Biochemist: The target is the transcriptional regulator HTH-type FeoC domain-containing protein from Paracoccaceae.

Its sequence is: MLMDIRAYVQDRGRASLSDIALHFRRDPEALRGMLAHWVAKGTLRHQIAAPSCAKSTGCGGCSCDASGFETYEFIAPAAEFGS

The starting antibody Fv, numbered sequentially along each chain, is: VH: QVQLQESGAGLVKPSETLSLTCGVAGGSISGYLWSWIRQPPGKGLEWIGEIFPSVSPDYNPSLKSRVTISVDTSKSQFSLKLSSVTAADTAVYYCARFGRDSGEKPSEEYWGQGTLVTVSS VL: DIQMTQSPSILSASVGDRVTITCRASQSIRLYLAWYQQKPGKAPTLVIYDASTLQSGVPSRFSGTESGTEFTLTISSLQPDDFATYYCQQHYRYPITFGQGTKLEIK

Computed backbone of the complex, before any changes:
């Protein structure tokens, strides 16, 4: 699981926690530990959208399920992107 | 500084369970990925599986129906069980901490010395 | 599964020779490729990681290169200590897989 998650996010550049959970058919909370490992290594960057919680009507990311607001971005080694 | 040592029975009867323990000295077991690898005599290396503490283990699909990897953080040990063994499971078994995706730099890779397990009547 | 096809299976060479060992992945593994050296009766030891980065304590005569899915280990001037079996290993996706090995023998 740990390597497959890294590969999944790397291939996409960025993925939401809900996307990752759907793809691997796992509970989002079960995935956080593995994703946190990659964040600690500097392989991924964890980002959380502003936690606004409005009822589900067209207000952009308006759900109390934080898994849809969380994204993980693959951090390329400096050699691949320069600088 | 970190040392790994395999231990367990060197002779296992067919259809029984192979059971090995890797003792970890000189470092923490938490926060690292712990692996089992085997090598049949005169043959290549086969990754059996690995475990990150508090995460479900990952297994080689060729073995996953028969393999269990677990960790005991209080004893600084991780273990391998392989059920229903045959002569094809005769190999040198290594435990390892691969460095490339651990909390340490890749130069912090460690292997046990290996232990031969023979499956024979 | 990602297959790692290693060639040659056996390589005979003399001290001072430049030798090249090749490993091909069946699909992209990015740079998640390691090279190991194994001597008889011993555990494998890491030589190269990230396809081209030399492990600490490994002589500079060892180098690794990558082109797409083809990876190369080169020893620029073979020394007596370098006669061993070499394995590549990918760790991009599970299962982790090794090449079948290259035995480097004295000619």

Structural biologist: All structures here are computed, and every effect comes from comparing predicted interfaces rather than from measurement.

Biochemist: The first candidate combines VH S102H with VL Y92V/R93I. VH S102 grazes target K41. VL Y92 and R93 both rest on target A7 and reach its D11, by a hydrogen bond and a salt bridge respectively. What happens?

Structural biologist: It is predicted to bind more weakly, so the starting design remains the current lead. No reliable pose emerges. Valine and isoleucine side chains cannot bond to target D11, a plausible cost, though the swaps cannot be judged separately.

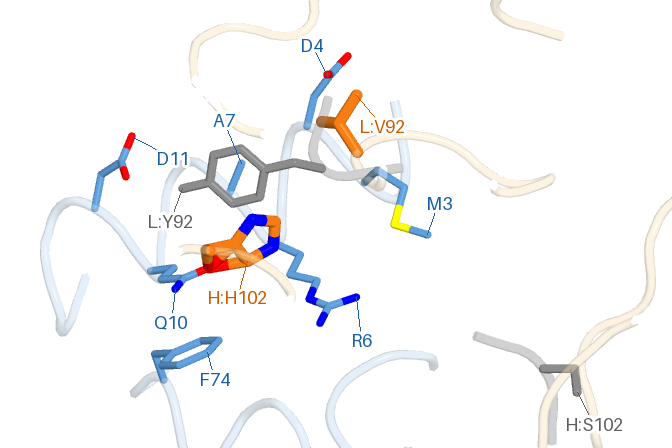
VL Y92V and VH S102H with target R6, A7, Q10 and D11; old side chains are gray, new ones orange and target residues blue. These views use one predicted model apiece and draw its polar contacts as dashes; the discussion ignores those that don't recur across predictions.

Biochemist: What about VL R30N? The arginine lies against target Q10 and forms a salt bridge with target D11.

Structural biologist: Predicted binding is weaker, and the placement is uncertain. Asparagine is probably too short to cover target Q10 while reaching D11.

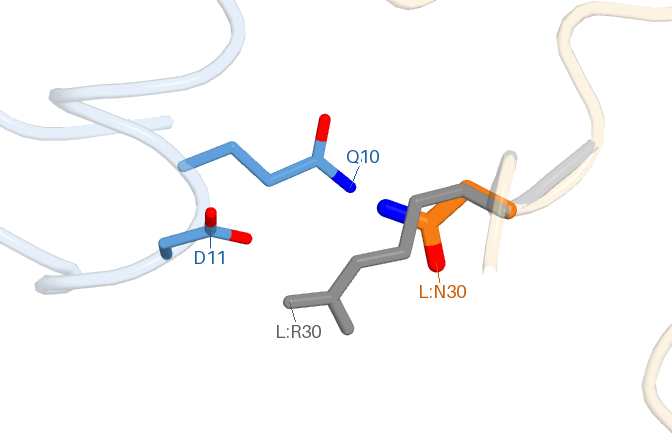
VL R30N beside target Q10 and D11.

Biochemist: Next is VH E104Y, in CDR-H3, where the glutamate has no lasting contact with the target.

Structural biologist: This candidate is predicted to bind more tightly and becomes the current lead. The tyrosine sits against target F74 and P77 and hydrogen-bonds to the backbone of target I75. Elsewhere, VL Y92 gains a bond to the backbone of target A7, while VH L33 loses its packing against target L2. The gain likely comes from a ring covering nonpolar surface that suits glutamate poorly.

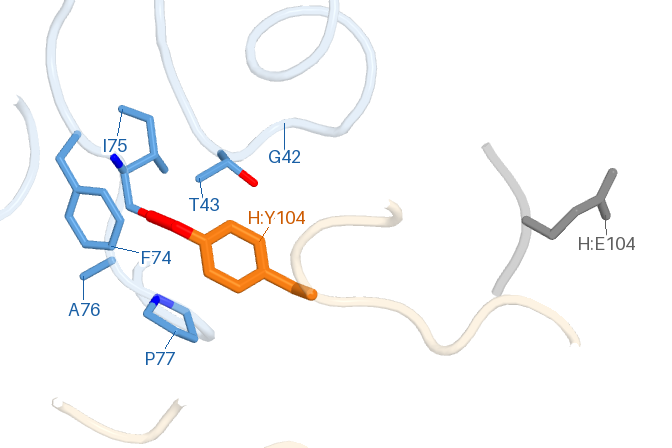
VH E104Y with target F74, I75, A76 and P77.

Biochemist: On that background, take VH D58M/Y104W with VL R30A. VH D58 hydrogen-bonds to the backbone of target M1, VH Y104 has the contacts just described, and VL R30 engages target Q10 and D11.

Structural biologist: The combination is predicted to bind much more weakly, with no dependable pose. Methionine and alanine give up polar contacts, and tryptophan may not fit where tyrosine does. Any of these could contribute.

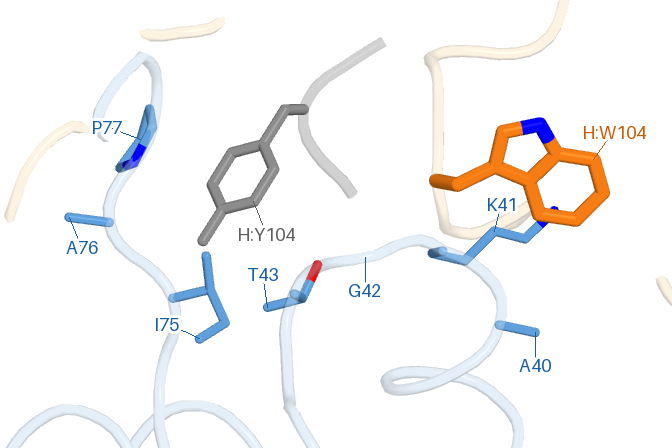
VH Y104W with target T43, I75, A76 and P77.

Biochemist: And VH D58I alone, at the CDR-H2 aspartate that bonds to target M1?

Structural biologist: Much weaker binding is predicted. The new contacts are unresolved, but an isoleucine side chain cannot accept a hydrogen bond, which suggests that the polar link to the start of the target chain matters.

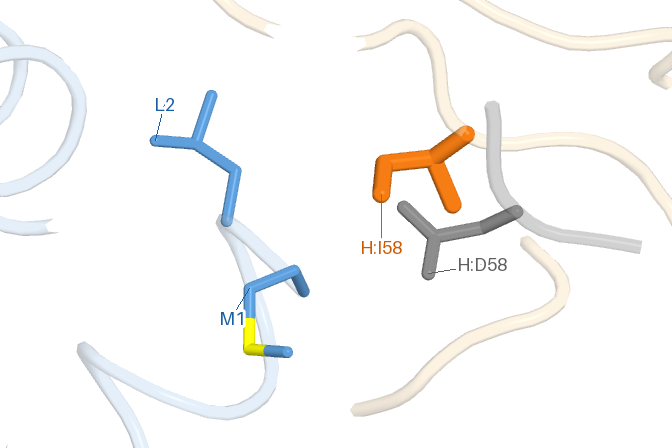
VH D58I beside target M1 and L2.

Biochemist: Consider VL R30Q/Y32W/H91E. VL R30 meets target Q10 and D11; VL Y32 lies against target R6 and Q10, bonding to the latter; and VL H91 bonds to target R6 through its own backbone.

Structural biologist: It is predicted to bind far more weakly and cannot be placed with confidence. These swaps all face one stretch of target helix and may disturb its fit together. The added glutamate might also be unwelcome near target D11.

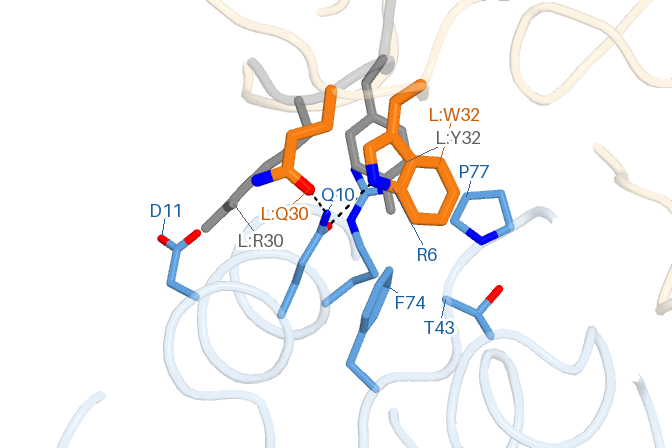
VL R30Q/Y32W with target R6, Q10 and D11.

Biochemist: How does VH D58Y fare, putting a ring where aspartate bonds to the backbone of target M1?

Structural biologist: Predicted binding falls sharply, and no clear pose appears. Tyrosine can form hydrogen bonds, but its hydroxyl is neutral and sits much farther out, so it probably cannot stand in for a compact carboxylate.

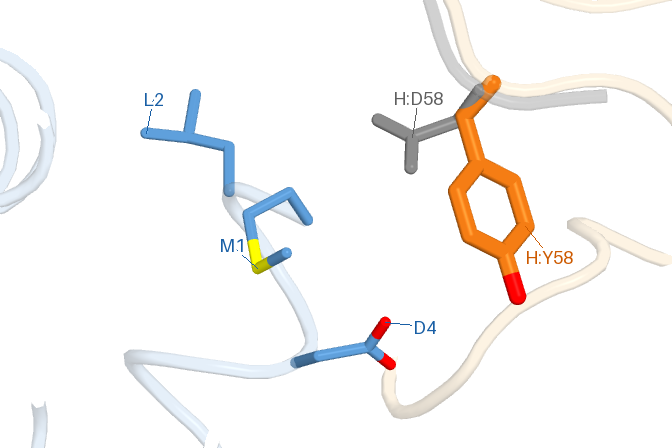
VH D58Y with target M1, L2 and D4.

Biochemist: Now VH S107P with VL L31G/Y32F. Neither VH S107 nor VL L31 consistently touches the target, whereas VL Y32 leans on target R6 and Q10 and bonds to that glutamine.

Structural biologist: This one is predicted to bind much more weakly, without a trustworthy pose. Phenylalanine lacks the hydroxyl for bonding to target Q10, while proline and glycine could alter loop shape or flexibility. The cause is not isolated.

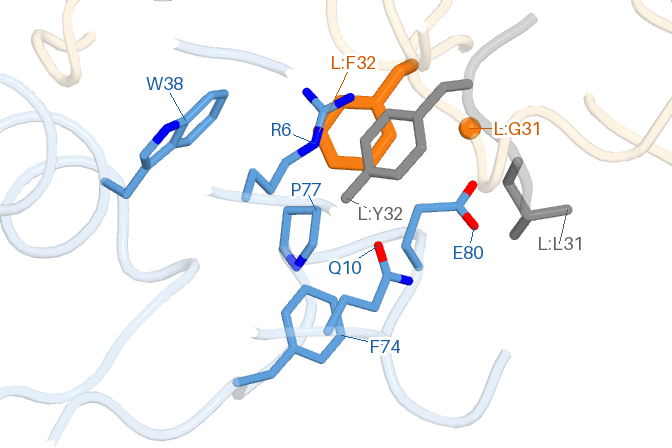
VL L31G/Y32F with target R6, Q10 and F74.

Biochemist: What does VL Y92I do? In the current lead, this tyrosine rests on target A7 and hydrogen-bonds to both its backbone and target D11.

Structural biologist: It greatly weakens predicted binding and leaves the geometry unsettled. Isoleucine offers nonpolar bulk but neither ring nor hydroxyl, so hydrophobicity alone seems insufficient here.

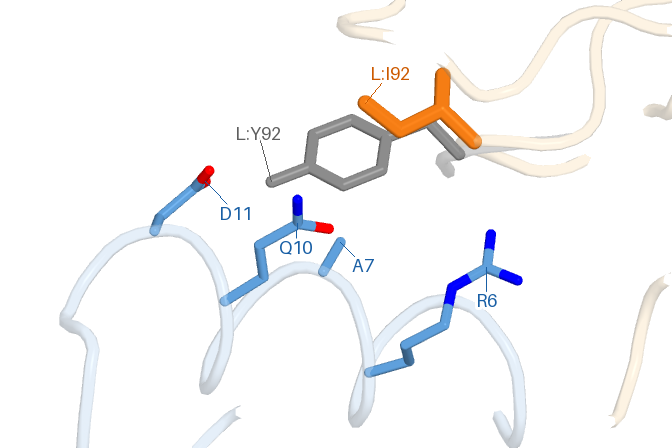
VL Y92I with target R6, A7, Q10 and D11.

Biochemist: Then comes VH D101N/Y104L with VL Y94D. VH D101 touches target H37 and bonds to it through its own backbone. VH Y104 contacts target F74, I75 and P77. VL Y94 covers target M1, M3 and D4, its backbone bonding to that aspartate.

Structural biologist: The candidate is predicted to bind far more weakly, and its contacts cannot be read reliably. Leucine forfeits the bond to target I75, and VL D94 would put negative charge beside target D4. Those are possibilities, with no single swap shown responsible.

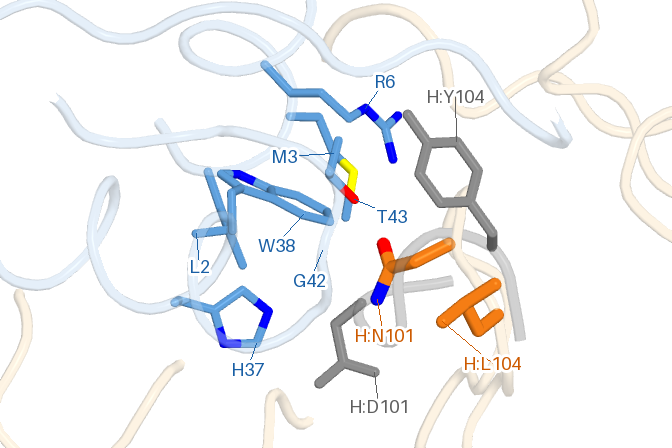
VH D101N/Y104L with target H37, W38, G42 and T43.

Biochemist: What of VL R30Q by itself, replacing the arginine that lies along target Q10 and pairs with target D11?

Structural biologist: The prediction is much weaker binding, with no settled pose. Glutamine is longer than asparagine, yet neither serves. A neutral amide apparently gives up the salt bridge without offering enough packing in return.

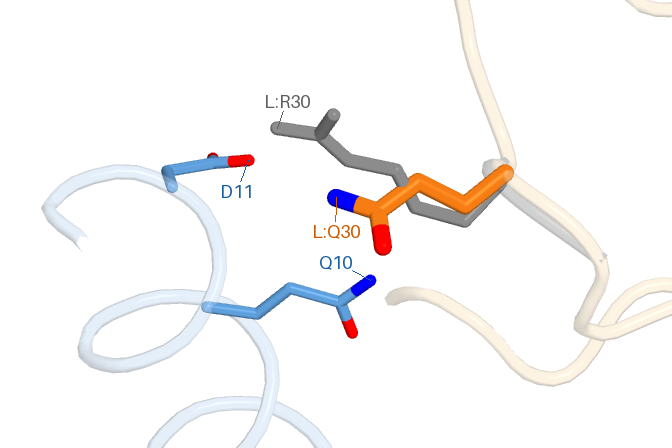
VL R30Q beside target Q10 and D11.

Biochemist: Next, VH L33E/D58F/Y104T. VH L33 only brushes target M3, VH D58 bonds to target M1, and VH Y104 reaches target F74, I75 and P77.

Structural biologist: It is predicted to bind much more weakly, and no convincing arrangement emerges. Losing VH D58 fits the earlier single swaps, but shrinking VH Y104 or placing a charge near target M3 could also hurt.

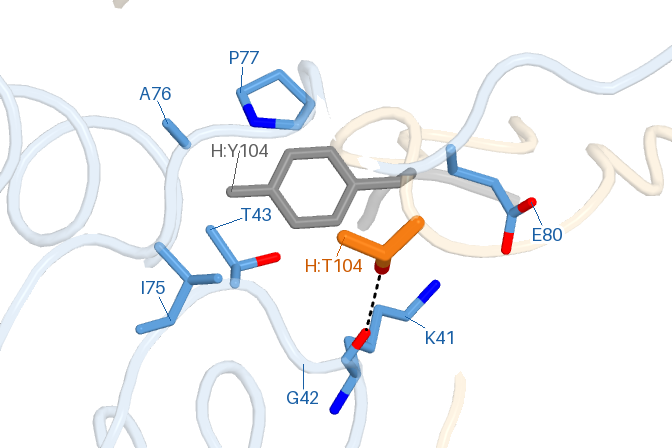
VH Y104T with target T43, I75, A76 and P77.

Biochemist: And VH G103W/Y104N with VL R30F? VH G103 skims target W38, K41 and T43; VH Y104 contacts target F74, I75 and P77; VL R30 holds target Q10 and D11.

Structural biologist: This candidate is predicted to bind more weakly. The tryptophan settles against target G42, T43, F74 and P77, while the asparagine merely grazes target A78. VL F30 keeps the packing against target Q10 but has no bond to D11. VH D101 loses its bond to target H37 and gains contact with W38, and the backbone of VL Y92 gains a bond to target R6. The new packing seemingly fails to repay the lost polar contacts.

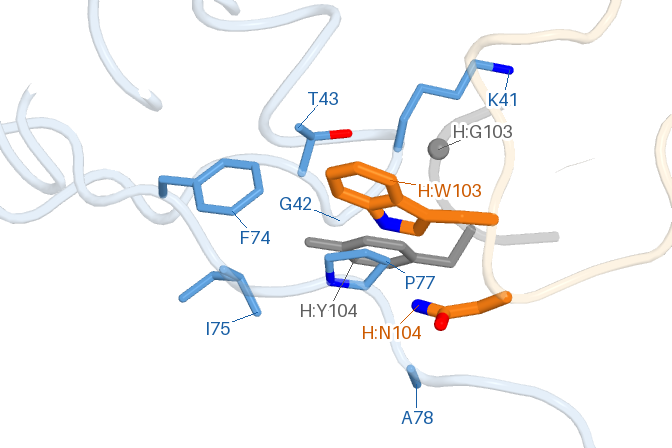
VH G103W/Y104N with target G42, T43, F74, P77 and A78.

Biochemist: Take VH S102K with VL Y94I/I96W. VH S102 and VL I96 lightly touch target K41 and M3 respectively. VL Y94 spans target M1, M3 and D4, with a backbone bond to the last.

Structural biologist: Binding is predicted to be far weaker, with the pose in doubt. Isoleucine may cover less than tyrosine, tryptophan may crowd target M3, and lysine may repel target K41; their shares are unknown.

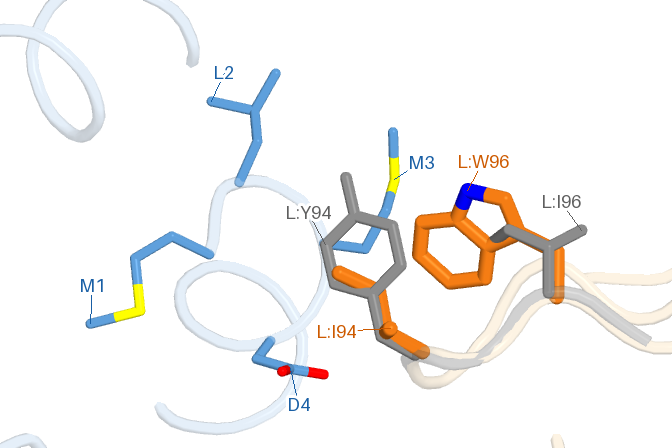
VL Y94I/I96W with target M1, L2, M3 and D4.

Biochemist: What about VH D101N alone? The aspartate sits against target H37 and bonds to it through its own backbone.

Structural biologist: Despite the similar shape, it is predicted to bind much more weakly, with no reliable placement. The contacts do not explain this, since asparagine has the same backbone. Perhaps the charge supports the loop's conformation or its attraction to the target.

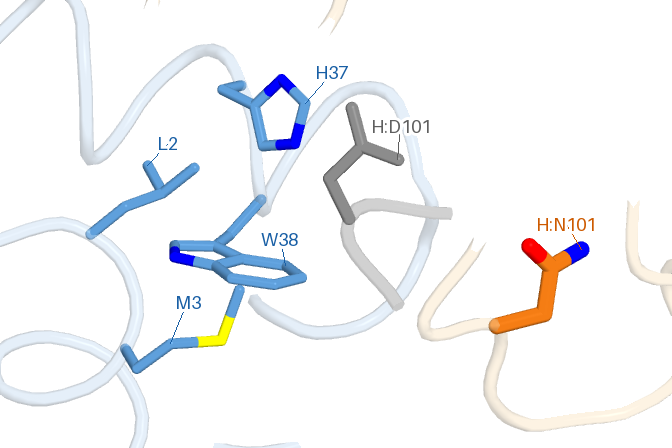
VH D101N with target L2, M3, H37 and W38.

Biochemist: Now VH K105S with VL R30Y/L31S. VH K105 and VL L31 make no persistent target contact, while VL R30 has its packing against target Q10 and salt bridge to D11.

Structural biologist: This candidate is predicted to bind much more tightly, and all three swaps join VH E104Y in the current lead. VL Y30 lies against target Q10 and hydrogen-bonds to target D11, so a positive charge is not essential there. Tyrosine plausibly combines a broad face, which the amides lack, with a hydroxyl, which phenylalanine lacks. Neither serine steadily touches the target, but they may help indirectly, so the credit belongs to the set.

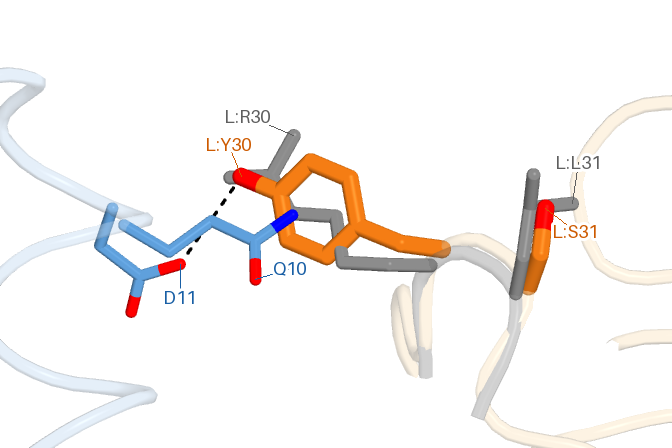
VL R30Y/L31S beside target Q10 and D11.

Biochemist: From there, what does VH D58V with VL R93Y/Y94S do? VH D58 bonds to target M1, VL R93 touches target A7 and pairs with D11, and VL Y94 covers target M1, M3 and D4.

Structural biologist: It is predicted to bind far more weakly, and the pose shifts. VH V58 touches target M1 without the hydrogen bond. VL Y93 rests on target D4 and A7 without the salt bridge. VL S94 bonds to target D4 through backbone and side chain but loses the ring's packing. CDR-H3 also loses contacts: VH R100 with target M3, VH D101 with target H37, and VH Y104 with target T43. Together the swaps appear to unseat the wider interface.

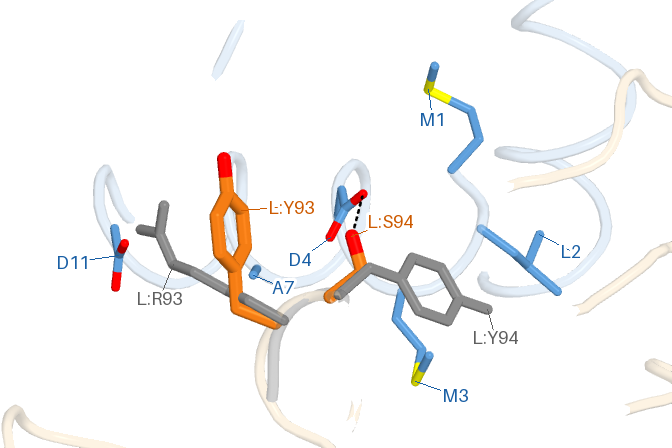
VL R93Y/Y94S with target M1, M3, D4, A7 and D11.

Biochemist: And VH F52L, where the phenylalanine presses against target L2 and H37?

Structural biologist: Weaker binding is predicted. Leucine keeps both partners, and VL Y94 gains contact with target L2, so the contacts alone give no explanation. A flat ring may simply fill this space better.

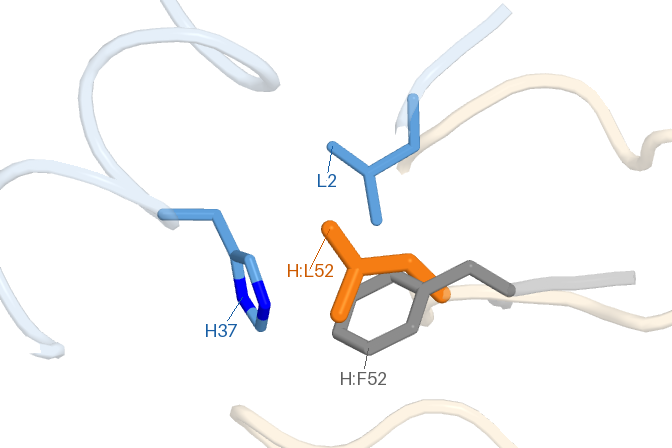
VH F52L beside target L2 and H37.

Biochemist: Which design comes out best overall?

Structural biologist: The one carrying VH E104Y/K105S and VL R30Y/L31S. It has a confidently modelled interface and is predicted to bind much more tightly than the start.

Its sequence is: VH: QVQLQESGAGLVKPSETLSLTCGVAGGSISGYLWSWIRQPPGKGLEWIGEIFPSVSPDYNPSLKSRVTISVDTSKSQFSLKLSSVTAADTAVYYCARFGRDSGYSPSEEYWGQGTLVTVSS VL: DIQMTQSPSILSASVGDRVTITCRASQSIYSYLAWYQQKPGKAPTLVIYDASTLQSGVPSRFSGTESGTEFTLTISSLQPDDFATYYCQQHYRYPITFGQGTKLEIK

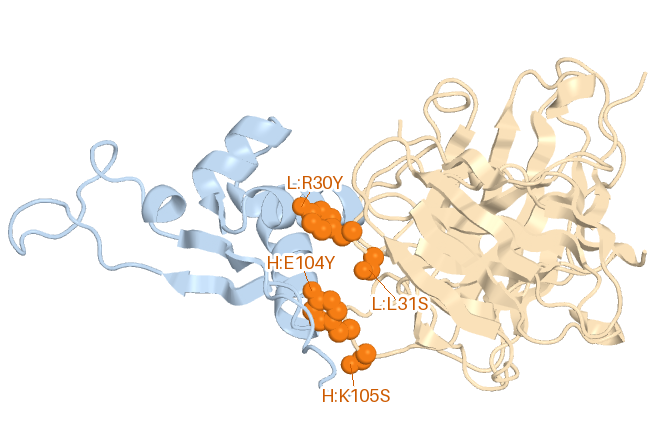
The whole final complex, with the target pale blue, the binder pale orange and side chains that differ from the start as orange spheres.

Biochemist: So what does this target want from a binder?

Structural biologist: The predictions favor side chains that combine packing with polar bonds. Along the target helix bearing R6, A7, Q10 and D11, that means tyrosines at VL 30, 32 and 92 and arginine at VL 93. The start of the target chain is best met by aspartate at VH 58 and tyrosine at VL 94. Target H37 is served by phenylalanine at VH 52 and aspartate at VH 101, and the patch around target I75 and P77 by tyrosine at VH 104. Support for VL Y30, Y32, R93 and Y94 rests on contacts and combined swaps, so it is less direct.

The predictions disfavor hydrophobic or bulky replacements for VH D58, asparagine at VH 101, amides at VL 30, and branched aliphatic side chains in place of the rings at VH 52 and VL 92.